# Minibinder variants against a gammaproteobacterial thioesterase domain-containing protein

The target is a thioesterase domain-containing protein from Gammaproteobacteria.

Target sequence: MKALKTLIEECRSGKAEYQALIDRVPYARFLGIQVVAQGDELTFVLPKHDNVIGNPTLPALHGGAVAGFMEQAAIIFILLQMGEPKVPKTIDFTIDYLRAGLFRHTYAQCSVTRLGRRIANVHISAWQKNRQEPITIARAHFLLSDDTSPEITG

Starting minibinder: SELEREIMGLARDYHAKFKAVAASFRADKAAGKKLSAKERREYKNNIQFNLVMEKQQLDDWPDKNSDNYKEVKKTYEDMKVVAKEVLAQL

Predicted structure:
Amino acid sequence: MKALKTLIEECRSGKAEYQALIDRVPYARFLGIQVVAQGDELTFVLPKHDNVIGNPTLPALHGGAVAGFMEQAAIIFILLQMGEPKVPKTIDFTIDYLRAGLFRHTYAQCSVTRLGRRIANVHISAWQKNRQEPITIARAHFLLSDDTSPEITG
Amino acid sequence: SELEREIMGLARDYHAKFKAVAASFRADKAAGKKLSAKERREYKNNIQFNLVMEKQQLDDWPDKNSDNYKEVKKTYEDMKVVAKEVLAQL
Repeated sequence: MKALKTLIEECRSGKAEYQALIDRVPYARFLGIQVVAQGDELTFVLPKHDNVIGNPTLPALHGGAVAGFMEQAAIIFILLQMGEPKVPKTIDFTIDYLRAGLFRHTYAQCSVTRLGRRIANVHISAWQKNRQEPITIARAHFLLSDDTSPEITG
Repeated sequence: SELEREIMGLARDYHAKFKAVAASFRADKAAGKKLSAKERREYKNNIQFNLVMEKQQLDDWPDKNSDNYKEVKKTYEDMKVVAKEVLAQL
């Protein structure tokens, strides 16, 4: 199993597929998160037919799956942006549900609003139809660490 | 249905973007342009992105027995062929 730093470097250079990094994060793997690149932009994907955590009976559990997706997308995005194996730990995560999610693929994009030595601030937008009509938006702060383990607390 | 109309519109948009990228690549090759590593990655990413997004519209389709679904699925199969040709030349 490659060192996390080497895997991140290979993803940034195009030598490794981004999915290999996602597969190193247990919760992202459990959610079935995928990533695709468009030019220089990354789009994270939550498939509709993969096992979704929790019971299928409550809207709050649907919101939880979307929130979990967005949090994991942000963690993966920070690792790629840093180029260092500093495993982010969630300090806070603020989410606004703008419209109900449907049973279809959900997409997310992240932007780092601040990347400091020990703190990262990330904005996340999730959508199903088009990016201009998000179902959910979030902002989060992450504590960066020197832990080289691929395990993510978030 | 309303959902089918929306998904079909998205699929047509991704196909149009895919065609534009493929056409741009073919024009560069015809002109003898030497692509930088960055340009090759961008072509690869844009071809793969629109192909994946087209597949996901098919996966989300409400009625997979409809004529519209079958038409888009044929388009997707043709896109796969073109994608293979483009990626092999990068």

Nothing here rests on measurement; every structure and every effect on binding is predicted.

## The middle of helix 2

The first candidate replaces N with K at binder position 45. Our model suggests that this hinders recognition of the target. N45 rests against target A37 and hydrogen bonds to the backbone of target G39, whereas the lysine variant cannot be placed reliably. A long, charged side chain may fit poorly this close to the target's main chain. The starting design remains the parent, meaning the best design so far and the basis of the next candidate.

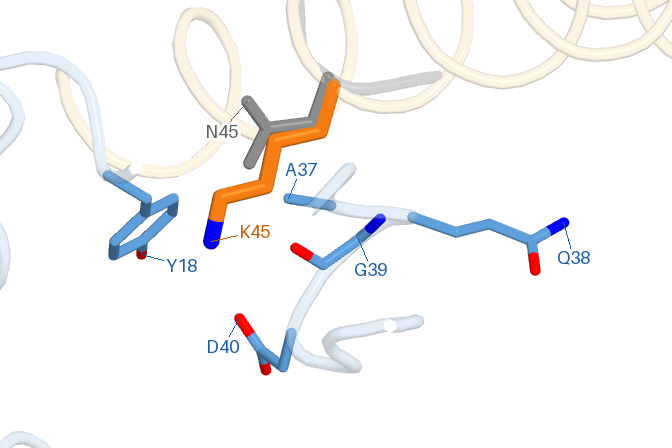
N to K at position 45, overlaid on the parent's pose, with the old side chain in gray, the new one in orange and target residues, including A37, Q38 and G39, in blue. Here and below, any dashes link polar atoms that lie close in one sampled model; a bond that most other predictions lack is treated as absent in the text.

Introduced into this binder, K to T at position 44 is predicted to be roughly neutral for binding. K44 forms a salt bridge with target E17, and threonine finds no lasting contact in its place. The bridge seems to contribute little, as is common for ion pairs exposed to water. The parent keeps K44.

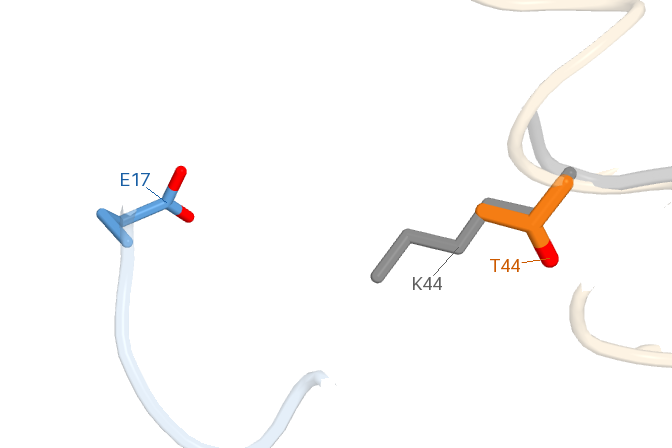
K to T at position 44, beside target E17.

## The end of helix 2 and the target's H105 loop

Assuming the binder acquires D to T at position 60, the complex is expected to be far less stable. D60 forms a salt bridge with target K48, lies against target R104 and H105, and hydrogen bonds to both the backbone and side chain of that histidine. With threonine, no dependable binding arrangement emerges. A neutral, branched side chain probably cannot sustain this polar network, and D60 stays.

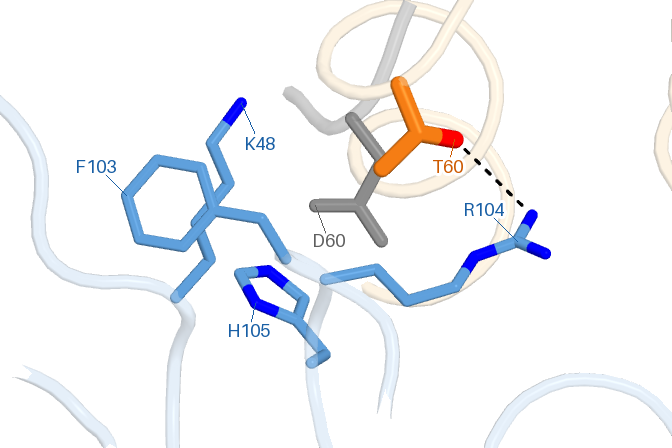
D to T at position 60, with target K48, R104 and H105.

D to L at position 59 appears, in the model, to impair binding severely. The aspartate hydrogen bonds to target K48 through its backbone, which leucine could also do, yet the candidate has no well-defined position on the target. That contact does not explain the loss, though a hydrophobic group may be unwelcome in such polar surroundings. The replacement is dropped.

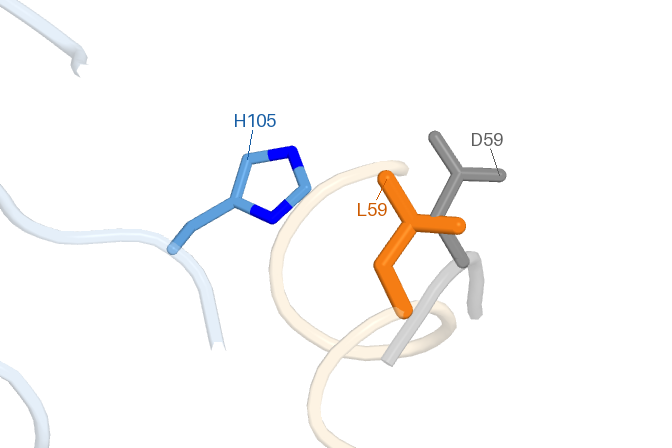
D to L at position 59, near target H105.

Our model suggests that D to E at position 59 enhances recognition of the target. Glutamate keeps the backbone hydrogen bond to target K48 and also reaches target H105, leaning against it and forming a hydrogen bond. Nearby, binder Q56 gains a hydrogen bond to target Q34. The extra methylene plausibly brings the same acidic group within range of the histidine. This candidate becomes the parent.

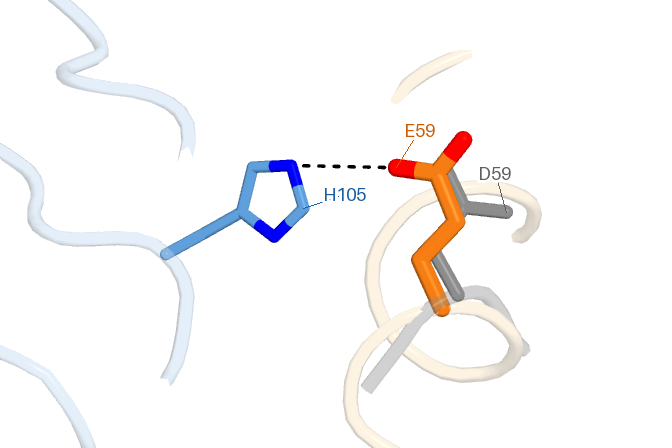
D to E at position 59, near target H105.

## Along the binding face of helix 2

Introduced into the new parent, R to V at position 41 leaves predicted binding about the same. R41 hydrogen bonds to the backbone of target S13, while valine has no persistent partner. On helix 1, binder L10 now settles against target K129. The loss and the gain may cancel, or both may be minor. R41 is retained.

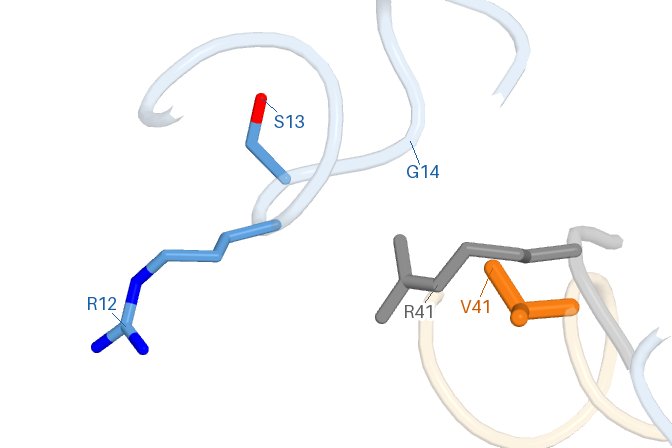
R to V at position 41, with target R12, S13 and G14.

If the binder takes on E to F at position 59, the modelled complex is much less stable. E59 engages target K48 and H105, but the phenylalanine variant gives no trustworthy structure of the complex. Its ring has neither the charge nor the hydrogen-bonding ability of glutamate. Together with the leucine result, this suggests that the site prefers an acid to hydrophobic bulk. The parent keeps E59.

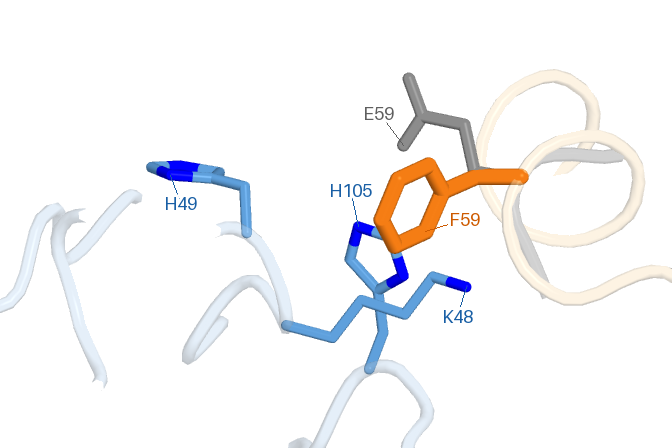
E to F at position 59, overlaid on the parent's pose, with target K48, H49 and H105.

N to Y at position 45 appears to weaken predicted binding greatly. In this parent, N45 sits against target A37; with tyrosine, the binder's placement becomes uncertain. Lysine and tyrosine differ chemically but are both larger than asparagine, so limited room is a reasonable reading of both results. N45 stays.

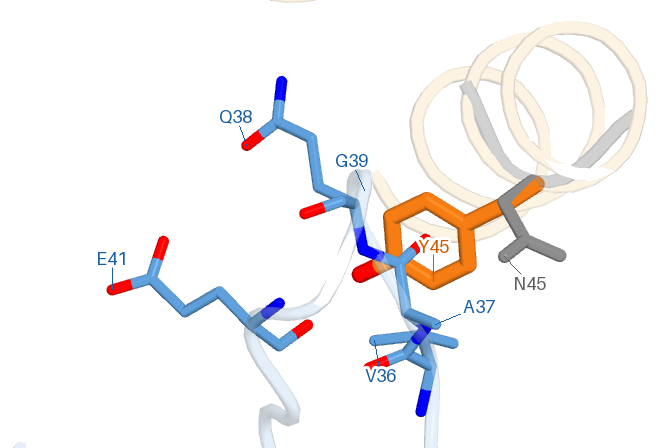
N to Y at position 45, overlaid on the parent's pose, with target V36, A37, Q38 and G39.

The model suggests that N to Y at position 46 strongly hinders recognition. N46 hydrogen bonds to the backbone of target G39, in the loop just beyond a strand, and the tyrosine variant finds no convincing fit. Glycine allows a close approach, which a large ring would probably obstruct. The parent is unchanged.

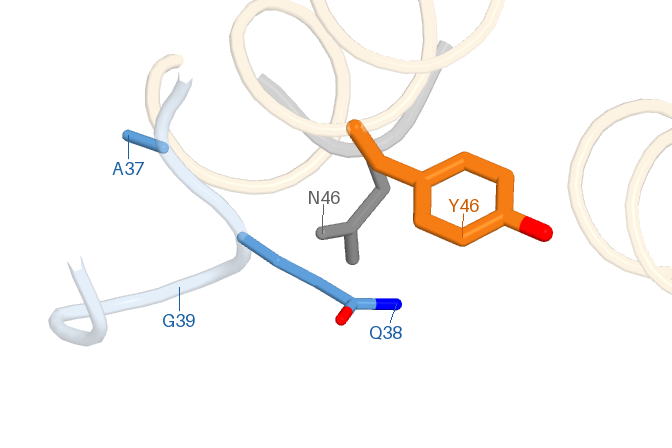
N to Y at position 46, overlaid on the parent's pose, with target A37, Q38 and G39.

Introduced into this binder, N to D at position 46 is a predicted improvement for binding. Aspartate is nearly the same size as asparagine and keeps the hydrogen bond to the backbone of target G39. The unchanged contact leaves the gain unexplained, although a carboxylate can be a stronger hydrogen bond acceptor than an amide. D46 joins E59 in the parent.

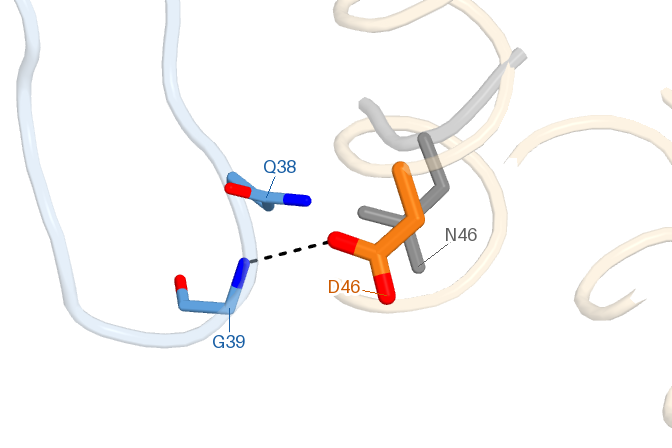
N to D at position 46, with target Q38 and G39.

Assuming the binder acquires D to N at position 60, the complex is predicted to be far less stable. Here D60 nestles against target R104 and H105 and hydrogen bonds to the histidine's backbone and side chain. Asparagine preserves the shape, yet the model cannot settle on a bound structure. Since threonine also removes the carboxylate, its charge or its ability to accept hydrogen bonds probably matters. D60 is kept.

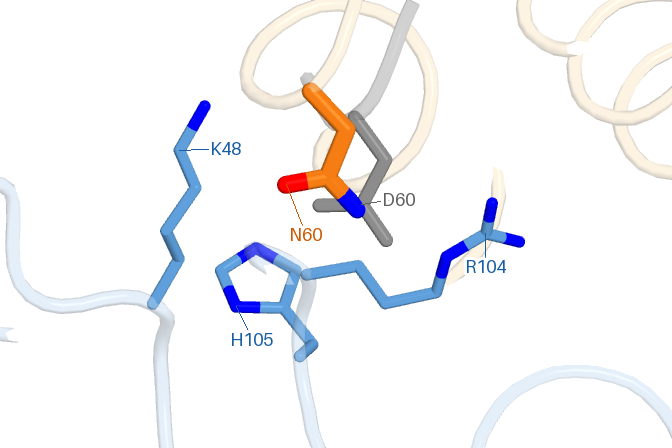
D to N at position 60, with target K48, R104 and H105.

F to I at position 49 appears to impair computed binding sharply. F49 lies across V36, A37 and Q38 on a target strand, and no reliable contacts can be assigned once it is replaced. Isoleucine is hydrophobic too, but its smaller, branched side chain probably cannot cover the strand as a flat ring does. The parent retains F49.

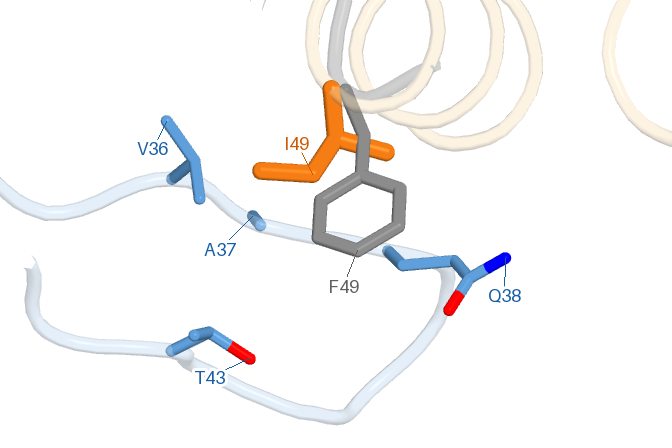
F to I at position 49, overlaid on the parent's pose, with target V36, A37, Q38 and T43.

## Helix 1 and the target's basic loop residues

Our model suggests that E to F at position 6 greatly hinders recognition of the target. In the starting complex, E6 forms salt bridges with target R104 and K129 and runs alongside the lysine. The phenylalanine variant lacks a clear binding orientation, plausibly because a nonpolar ring offers these positive charges no partner. E6 remains.

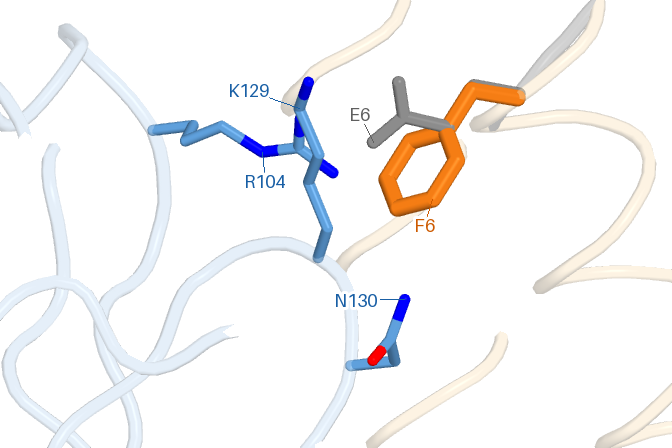
E to F at position 6, overlaid on the parent's pose, with target R104, K129 and N130.

## Helix 2 opposite the target's V36 strand and nearby residues

In this parent, R to A at position 41 is a predicted setback for binding. R41 now only grazes target S13 and G14, and alanine makes no consistent contact. Such light contacts do not account for the decline, especially as valine is tolerated here in an earlier parent. The replacement is not carried forward.

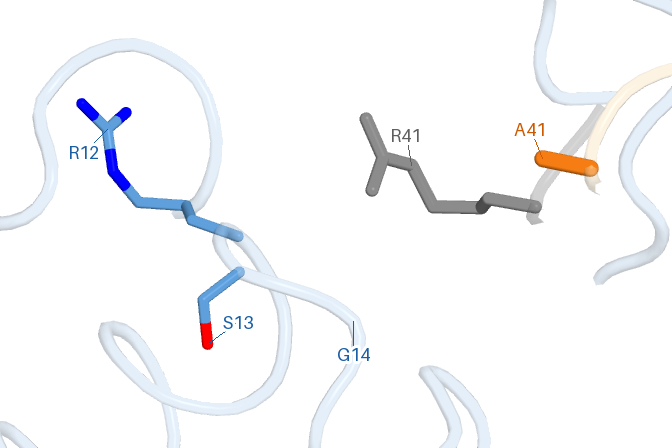
R to A at position 41, with target R12, S13 and G14.

With F to L at position 49, the complex is expected to be much less stable. The parent's ring covers target V36, A37 and Q38, while the leucine variant cannot be positioned with any certainty. Leucine branches farther from the backbone than isoleucine and also fares badly, which points to loss of the broad aromatic surface as the shared problem. F49 stays.

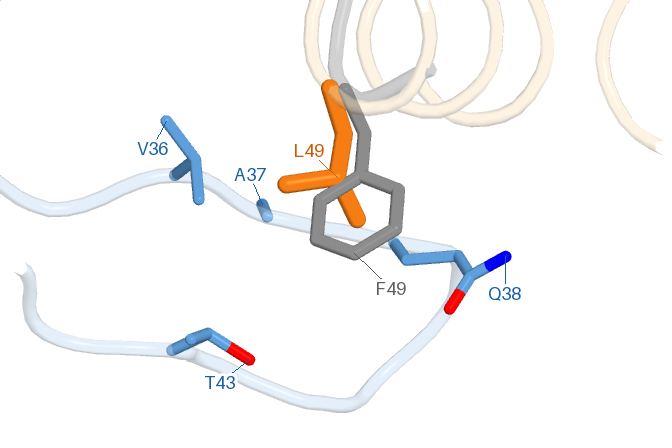
F to L at position 49, overlaid on the parent's pose, with target V36, A37, Q38 and T43.

E to H at position 42 appears to improve predicted binding greatly. E42 holds a negative charge close to target D40, another acid. Histidine instead rests against target G39 and D40 and hydrogen bonds to the aspartate, while binder R41 gains a salt bridge to that same residue. Relief of the repulsion and the new contacts probably both contribute. This candidate becomes the parent.

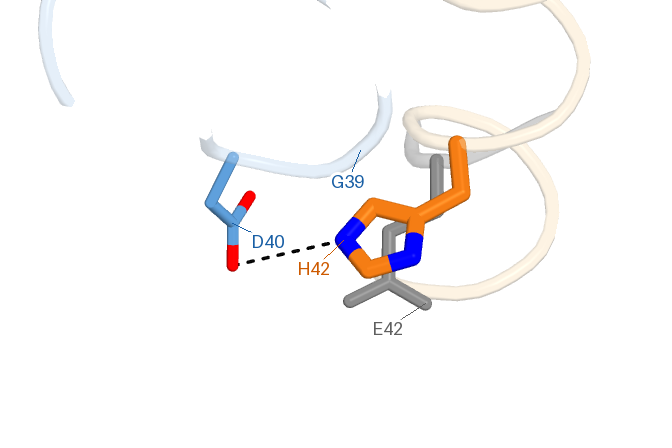
E to H at position 42, with target G39 and D40.

## The whole interface

The best design overall carries E to H at position 42, N to D at position 46 and D to E at position 59. Its predicted binding is far better than that of the starting design, and its interface is modelled with confidence.

Final sequence: SELEREIMGLARDYHAKFKAVAASFRADKAAGKKLSAKERRHYKNDIQFNLVMEKQQLEDWPDKNSDNYKEVKKTYEDMKVVAKEVLAQL

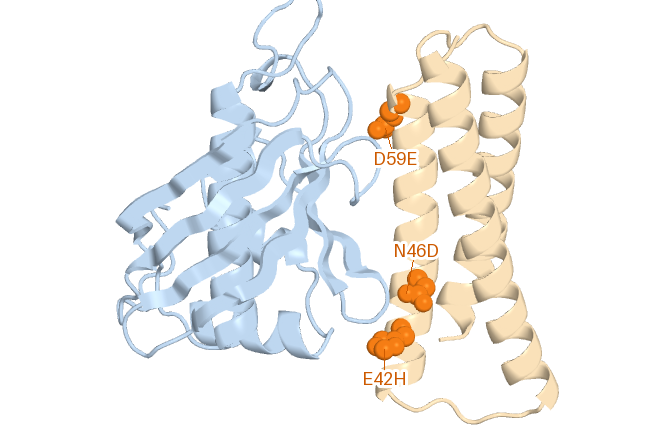
The whole final complex, with the target in pale blue, the binder in pale orange and the side chains that differ from the start as orange spheres.

The predictions favor acidic binder residues opposite the target's K48, R104, H105 and K129: glutamate at position 6, glutamate over the shorter aspartate at 59, and aspartate at 60. Along the target's V36 to Q38 strand, they favor phenylalanine at binder position 49. Binder V52, M53 and Q56 also contact the target's strands, but their preferences are untested. The salt bridge from binder K44 looks dispensable.

Near target G39, the model prefers compact polar side chains that can bond to the backbone, with asparagine at binder position 45 and aspartate at 46. Beside target D40, it prefers histidine at position 42, with binder R41 retained as a salt bridge partner.

The choices predicted to be worth avoiding are hydrophobic residues at binder positions 6 and 59, loss of the carboxylate at 60, branched aliphatic residues at 49, large side chains at 45 and 46, and a negative charge at 42.